The target is flagellin from Gammaproteobacteria.

Target sequence: MKINSSNTTTSLNTSFSKVKEQQEESMKRLVTGLKINSAKDDAAGLQIANRLGSQSSGIQVAMRNASDAYSLASVAEGALSGINDAAMRINELSLRAANASVSAADRDAIQQEILQLQDQVGDIQSNTTFAGQSIFTQSSNSQFQVGPNANTTIGLSFSSLDEQVDALNAIDVTTVAGAQAAITSTQEINESIGSMRGNIGAFQNRIESTISNLANTYEQTEAAKSRIEDTDFAKASADNVQASILGQVNTAIQSQANVSQGMALNLLN

Starting nanobody, numbered sequentially along the chain: QLQLVESGGGLVQAGGSMRLSCAASRNIIPFEVGWHRQAPGKQRELVAKIRNKFTDYADSVKGRFTISRDNTKNTVYLQMNSLKVEDTAVYYCAAEKRSIGEYYWGQGTQVTVSS

Predicted complex (target, then binder):
């Protein structure tokens, strides 16, 4: 927030006019809450405060990038959990179909339920998107910039699920031999999915630690910036008191001023 | 991508038999594969489809046509028996991977049944 520098006019005493101008300038600093409002105050302090502000802004962008990475991983984990549940159900049905006491008509009925589960898995693969992009229909390697400095990245790779989905779709329990093969096939698919989920979990843990570190660094950077910007607050208050006393001695007093506040983490999204 | 190539069409006498083949460029196990036909001046209609061992047929061809698949050759067959003049059409092979909503068509093969 900026304050107008002068609205006082007087013609009688140079000393009285100078005191009013000083009082207005000191009030401007106090009302704005900013020690540094122009180059005439402190060029070195202004440069340091600008660097800290730039760093603080970079940290905020990095936290948003890390939050996006966590959201992507969470979407992927949810989809893999759903596919894993369907594969476990198919495994259970395959075990039932492998029993010698099950008739061919019963195995055909079990296979029709498996077809529905195969469709469910395919729907999860094709409908799982993040920011409008399909996650599991081709391989990807995403790098997330999670720090204010160049090349501070954390990577997350996805493989296409085509191989796992094609293997699930190949399951045929209408024969005992097919049911036996399906038991092994679903176990291998669940191991593959479990490995992918483990990698996502490790990535999420790393992102959570990164966000915590960025948040702490952000608070420290903002505190350092505030100390630099507020260092002259006591001096400005003392100058204002001195100008007020001198103004009372000179029997005429007039002044006006404007101000603001900052710092919010309301940019989450 | 899946490519489908139909073969086996041609001219046949009414009451005769013909077998159409649909060769796929890759594994067809995850697909529902079907035959469609389009007679002159008519809309394309489903003739038969197969997924796993489960088949479905249009009422007009039940008992005369048989759809089958050979997963080792990535090929689906349509055996057409007791052909009628009404069976004259361009026959298209189509494959759908329901899990990702993809649908693939062949170029078609002409079947003409003469009286």
């Amino acid at each position: 927030m900026k304050i107008n520098s002068s609205n006082t006019t007087t013609s009688l005493n140079t000393s009285f006019s100078k005191v009013k101008e000083q009082q207005e300038e000191s009030m401007k600093r106090l009302v704005t809450g900013l020690k540094i409002n122009s180059a005439k105050d402190d060029a070195a302090g202004l440069q340091i405060a600008n660097r800290l502000g730039s760093q603080s802004s970079g940290i905020q962008v990095a936290m948003r990038n890390a939050s996006d990475a966590y959201s992507l991983a969470s979407v992927a984990e949810g989809a893999l959990s759903g596919i894993n549940d369907a594969a476990m159900r198919i495994n259970e049905l395959s075990l039932r179909a492998a029993n010698a006491s099950v008739s061919a008509a019963d195995r055909d009925a079990i296979q029709q339920e498996i077809l529905q589960l195969q469709d469910q898995v395919g729907d999860i693969q094709s409908n799982t998107t993040f920011a409008g992009q399909s996650i599991f229909t081709q391989s990807s390697n995403s790098q997330f910039q999670v720090g204010p400095n160049a090349n501070t990245t954390i990577g997350l790779s996805f493989s296409s699920l085509d191989e796992q989905v094609d293997a699930l779709n190949a399951i045929d329990v209408t024969t005992v031999a097919g049911a036996q093969a399906a038991i092994t096939s679903t176990q291998e698919i669940n191991e593959s999915i479990g490995s992918m989920r483990g990698n996502i979990g490790a990535f999420q843990n790393r992102i959570e630690s990164t966000i915590s570190n960025l948040a702490n660094t952000y608070e420290q950077t903002e505190a350092a910036k505030s100390r630099i910007e507020d260092t002259d607050f006591a001096k400005a208050s003392a100058d204002n008191v001195q100008a007020s006393i001198l103004g009372q001695v000179n029997t005429a007093i007039q002044s006006q001023a404007n101000v603001s506040q900052g710092m919010a983490l309301n940019l989450l999204n | 991508q899946l490519q489908l190539v139909e073969s086996g069409g041609g001219l046949v006498q009414a009451g005769g038999s013909m077998r159409l083949s649909c060769a796929a460029s890759r594994n067809i196990i995850p697909f529902e594969v079907g035959w469609h036909r389009q007679a002159p001046g008519k809309q394309r209609e489903l003739v038969a489809k197969i997924r796993n061992k489960f088949t479905d047929y249009a009422d007009s061809v039940k008992g005369r046509f048989t759809i089958s698949r050979d997963n080792t050759k990535n090929t689906v067959y349509l055996q057409m028996n007791s052909l009628k003049v009404e069976d004259t059409a361009v026959y298209y092979c189509a494959a759908e991977k329901r899990s990702i909503g993809e649908y693939y068509w062949g170029q078609g093969t002409q079947v003409t049944v003469s009286s």

All structures and binding outcomes here are computed predictions, not measurements.

## Round 1: Asn52→Tyr, Lys53→Thr, Ser99→Gln

Computed binding is far weaker when the nanobody carries Asn52→Tyr, Lys53→Thr and Ser99→Gln, so the start remains the current lead. In the starting CDR2, Asn52 rests against target Gln111 and Lys53 forms a salt bridge with target Asp108. In CDR3, Ser99 sits over target Gly122 and hydrogen-bonds through backbone to target Ser126. The variant cannot be placed reliably, and the three effects cannot be separated.

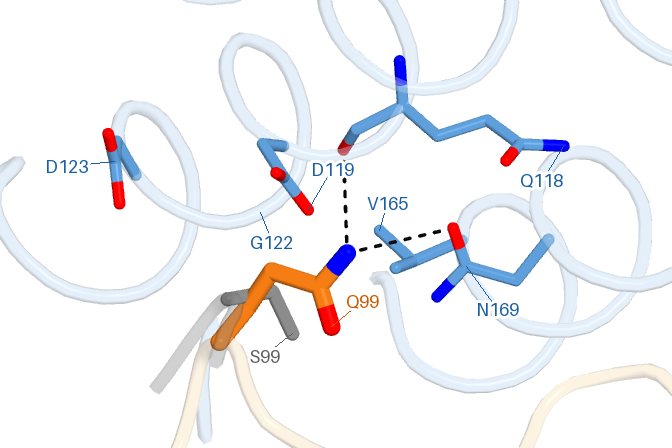
Ser99→Gln, with the old side chain gray, the new one orange, and target residues including Asp119, Gly122 and Asp123 blue. Dashes in these pictures mark polar contacts in a single prediction; the discussion ignores those that don't recur across predictions.

## Round 2: Ser99→Leu

Ser99→Leu alone brings a large loss in predicted affinity and is dropped. The small serine fits against the target helix at Gly122, whereas the leucine variant finds no convincing position. A hydrophobic side chain probably sits poorly between target Asp119 and Asp123.

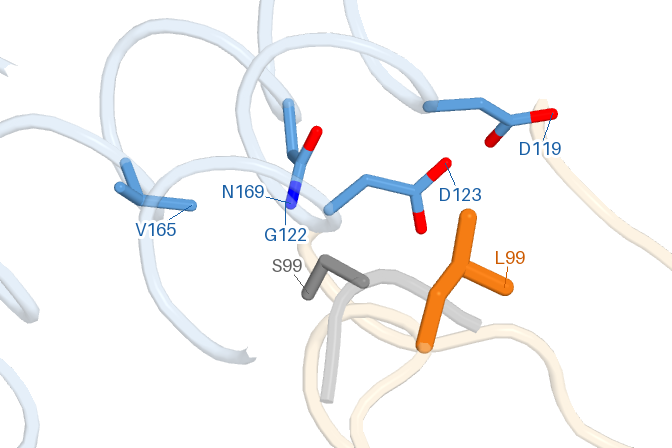
Ser99→Leu beside target Asp119, Gly122 and Asp123.

## Round 3: Phe54→Tyr, Lys97→Arg, Ser99→Arg

The mutant with Phe54→Tyr, Lys97→Arg and Ser99→Arg looks like an improvement in the prediction, and becomes the current lead. Arg99 keeps serine's contacts, lies along target Asp119 and Asp123, and forms a salt bridge with the latter. Arg97 pairs with target Asp162 as well as Asp166, lysine's only partner. Tyr54 holds on to target Gln112 and Leu115 but gives up phenylalanine's contacts with Asp108 and Gln111.

Elsewhere in the binder, Pro30 gains contact with target Asp166, Arg51 hydrogen-bonds to the backbone of target Leu115, and Lys53 loses its close packing against target Asp108. The added charge pairs on this acidic surface are a plausible reason for the gain, though this round isolates none of the changes.

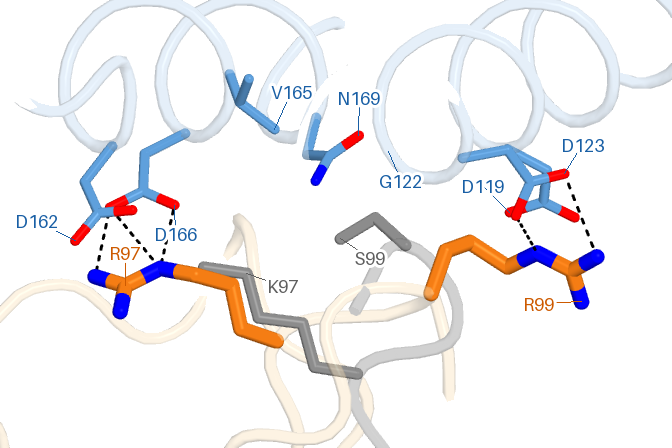
Ser99→Arg and Lys97→Arg with target Asp119, Asp123, Asp162 and Asp166.

## Round 4: Asn52→Ser, Tyr54→Arg, Arg99→Gln

With Asn52→Ser, Tyr54→Arg and Arg99→Gln in the binder, modelled binding worsens sharply, and the current lead stands. Asn52 only grazes the target here, but Tyr54 covers target Gln112 and Leu115, and Arg99 pairs with target Asp123. Removing both a ring and a salt bridge may be why no dependable complex emerges.

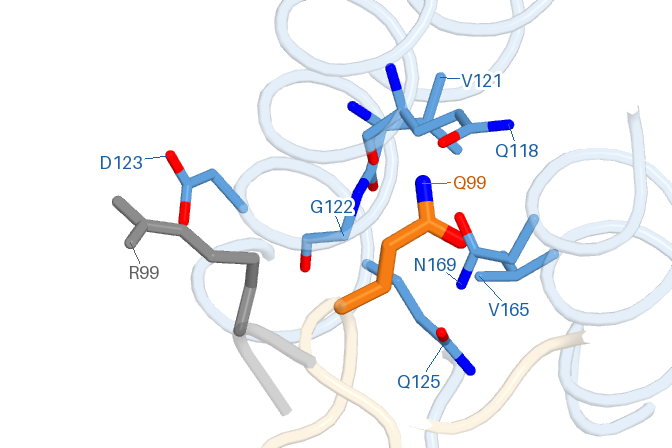
Arg99→Gln, overlaid on the current lead's pose, near target Gly122, Asp123 and Gln125.

## Round 5: Tyr103→Thr

The verdict on Tyr103→Thr is greatly reduced predicted binding, so tyrosine stays. This CDR3 residue has no persistent contact with the target, and the contacts do not explain why the variant's placement becomes uncertain. The ring might support the loop's shape.

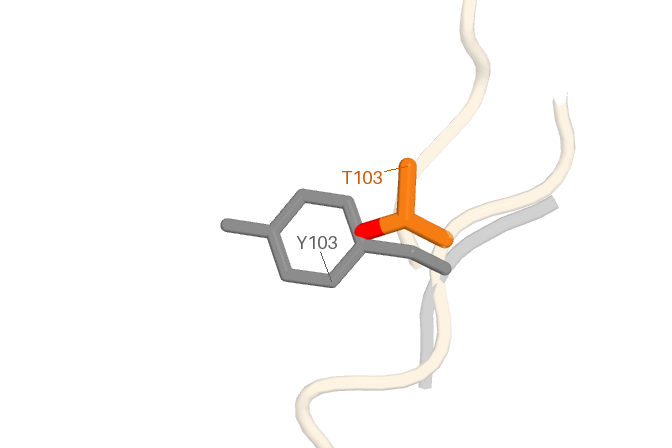
Tyr103→Thr, with no target residue near enough to draw.

## Round 6: Ile28→Val

The Ile28→Val variant shows improved predicted binding and becomes the current lead. Neither side chain at this CDR1 position touches the target consistently. Elsewhere, binder Tyr54 picks up contact with target Asp108, and binder Ile100 with target Ser126. The smaller residue may let the nanobody settle differently, but any effect appears indirect.

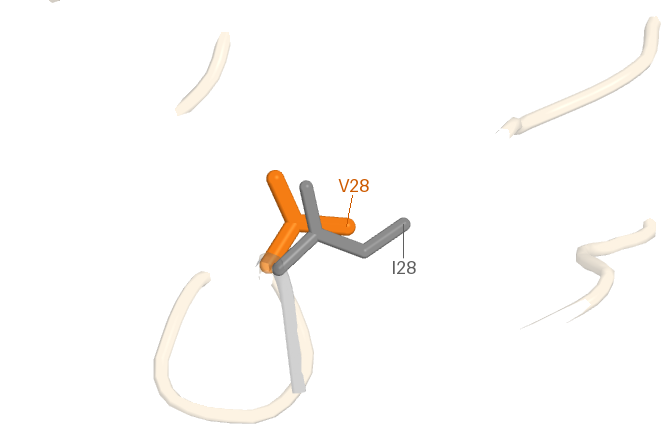
Ile28→Val, with no target residue within drawing range.

## Round 7: Tyr54→Leu

For Tyr54→Leu, computed binding is much weaker, and the change is discarded. In the current lead, Tyr54 spans Asp108, Gln112 and Leu115 on successive turns of a target helix and hydrogen-bonds to Asp108. With leucine, the complex is poorly defined. Both phenylalanine and tyrosine have supported an interface, which suggests that the broad, flat ring matters.

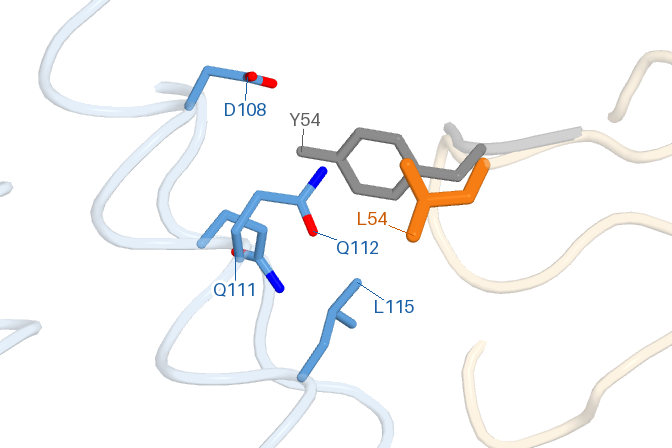
Tyr54→Leu, superimposed on the current lead's pose, with target Asp108, Gln111, Gln112 and Leu115.

## Round 8: Arg99→Ser

The reversion Arg99→Ser gives a large loss in predicted affinity, so arginine is kept. Arg99 now forms salt bridges with both target Asp119 and Asp123, which a short, neutral serine cannot replace. This single change supports the value of a long, positive side chain here. It does not fully explain why the variant lacks a reliable pose, since the starting design docks with serine.

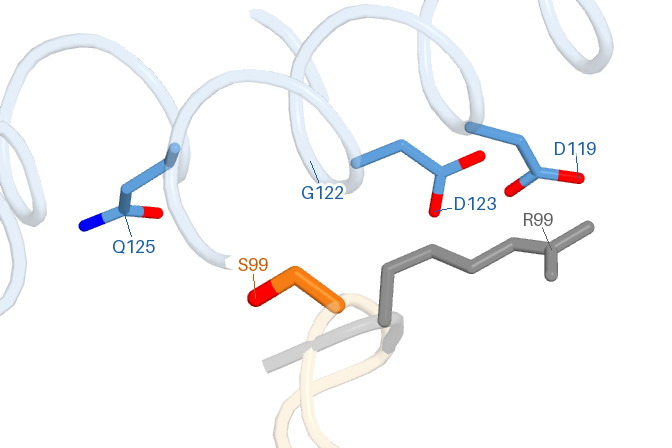
Arg99→Ser next to target Asp119, Gly122, Asp123 and Gln125.

## Round 9: Arg26→Tyr, Asn52→Lys, Arg98→His

Honestly, the mutant combining Arg26→Tyr, Asn52→Lys and Arg98→His looks like a big step backward in the prediction, and it is not kept. In the current lead, Arg26 pairs with target Asp166, Arg98 pairs with target Asp119, and Asn52 touches target Gln111. The variant has no clear docking position. Losing two salt bridges is a reasonable explanation, although the longer lysine could also contribute.

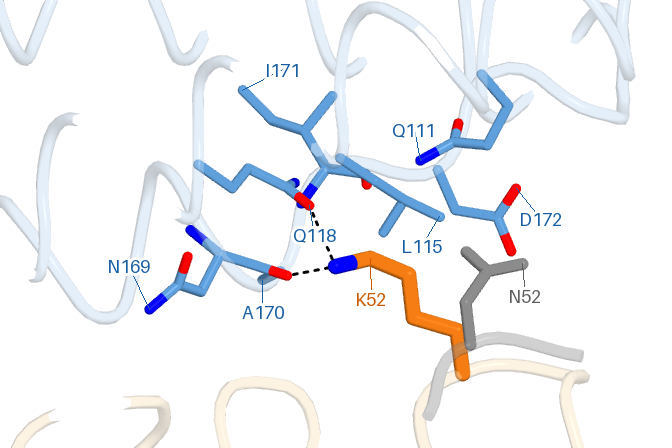
Asn52→Lys among target Gln111, Leu115, Ile171 and Asp172.

## Round 10: Arg51→Ile

With Arg51→Ile in the binder, expected binding worsens greatly, and the current lead holds. Arg51, in CDR2, lies against target Leu115, hydrogen-bonds to that residue's backbone and to target Gln118, and pairs with target Asp119. Isoleucine can supply none of the polar interactions, which probably explains why the model cannot seat the variant with confidence.

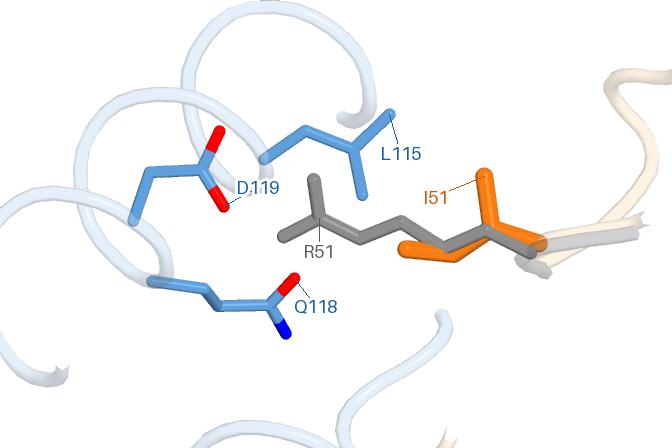
Arg51→Ile facing target Leu115, Gln118 and Asp119.

## Round 11: Arg51→Tyr

The verdict on Arg51→Tyr is much reduced predicted binding, so Arg51 remains. Tyrosine could in principle cover target Leu115 and donate a hydrogen bond, but it has no charge for target Asp119, and no trustworthy pose results. Taken with isoleucine, this suggests that bulk cannot substitute for arginine's charge and multiple donors.

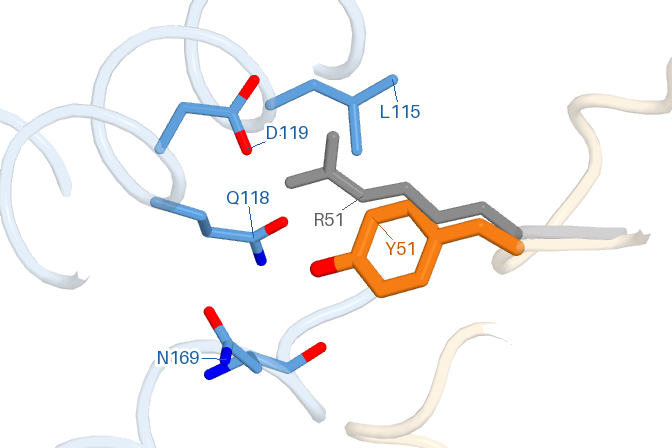
Arg51→Tyr, laid onto the current lead's pose, with target Leu115, Gln118, Asp119 and Asn169.

## Round 12: Ile100→Thr

The Ile100→Thr variant shows far weaker modelled binding and is set aside. Ile100, in CDR3, leans on target Gln125 and Ser126, while the threonine variant's placement is unresolved. Threonine is also branched but is smaller and more polar, so the likely loss is nonpolar surface against the helix.

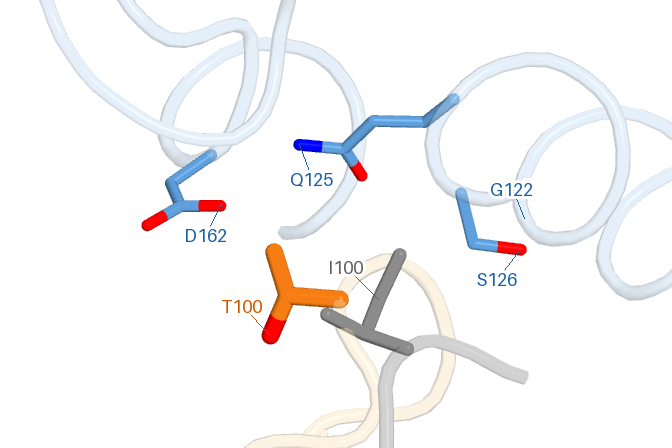
Ile100→Thr, overlaid on the current lead's pose, near target Gln125 and Ser126.

## Round 13: Pro30→Asn

Computed binding for Pro30→Asn is far weaker, and proline is retained. Pro30, in CDR1, nestles against target Asp166 and Ala170, and asparagine yields no credible arrangement to compare. Proline may provide both a compact contact surface and a restraint on the loop.

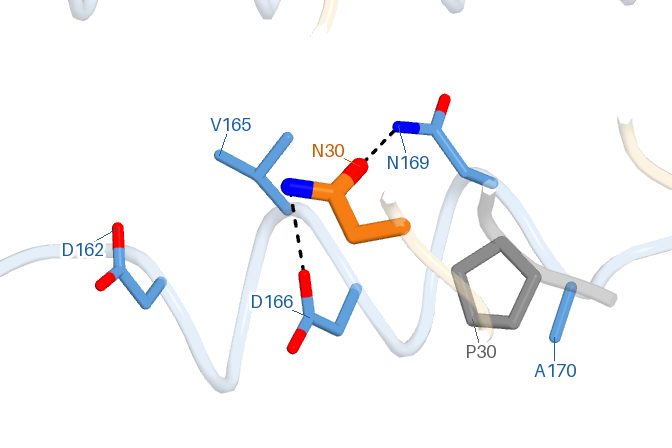
Pro30→Asn beside target Asp166, Asn169 and Ala170.

## Round 14: Ile29→Ser

Ile29→Ser brings a gain in predicted affinity and is carried forward. Ile29, in CDR1, rests on target Ala170, whereas serine only brushes target Asn169 and Ala170. Less contact does not explain the gain, though a small polar residue may suit a partly exposed position.

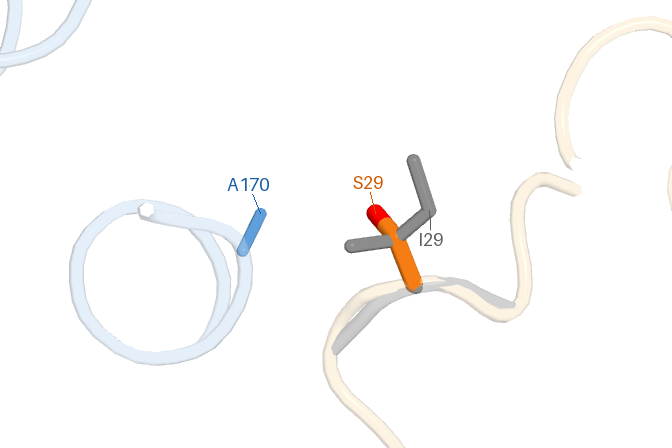
Ile29→Ser next to target Ala170.

## The best design

The best design of the series carries Ile28→Val, Ile29→Ser, Phe54→Tyr, Lys97→Arg and Ser99→Arg. It ranks far above the start, and its interface is predicted with confidence.

Final sequence: QLQLVESGGGLVQAGGSMRLSCAASRNVSPFEVGWHRQAPGKQRELVAKIRNKYTDYADSVKGRFTISRDNTKNTVYLQMNSLKVEDTAVYYCAAERRRIGEYYWGQGTQVTVSS

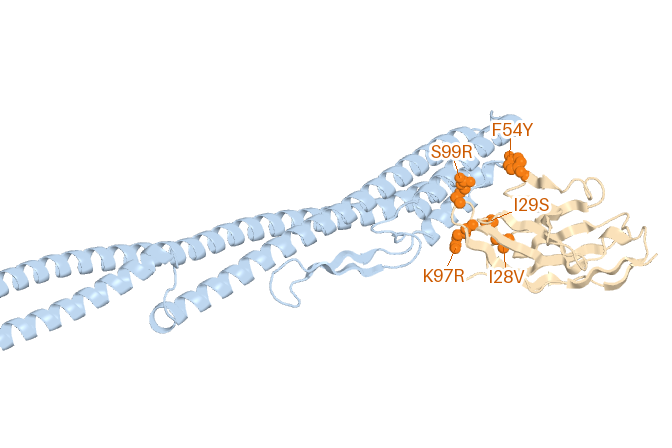
The final complex, with the target pale blue, the binder pale orange, and side chains that differ from the start as orange spheres.

## What this target wants

The predictions favor long, positive side chains across this acidic, mostly helical site. The evidence is clearest for binder Arg51, at target Asp119, and binder Arg99, at target Asp123. On the binder, Arg26, Lys53, Arg97 and Arg98 add salt bridges, to target Asp166, Asp108, Asp162 with Asp166, and Asp119 respectively, but they change only in combinations, so their individual worth is uncertain.

Around those charges, the predictions favor an aromatic ring at binder position 54 over target Gln112 and Leu115, isoleucine at 100 against target Gln125 and Ser126, and proline at 30 against target Asp166 and Ala170. The smaller valine and serine suit binder positions 28 and 29.

They argue against uncharged replacements at binder positions 51 and 99, removing the ring at 54, and polar substitutes such as Asn30 or Thr100. Binder Tyr103 is also worth keeping, since a residue can matter without steadily touching the target.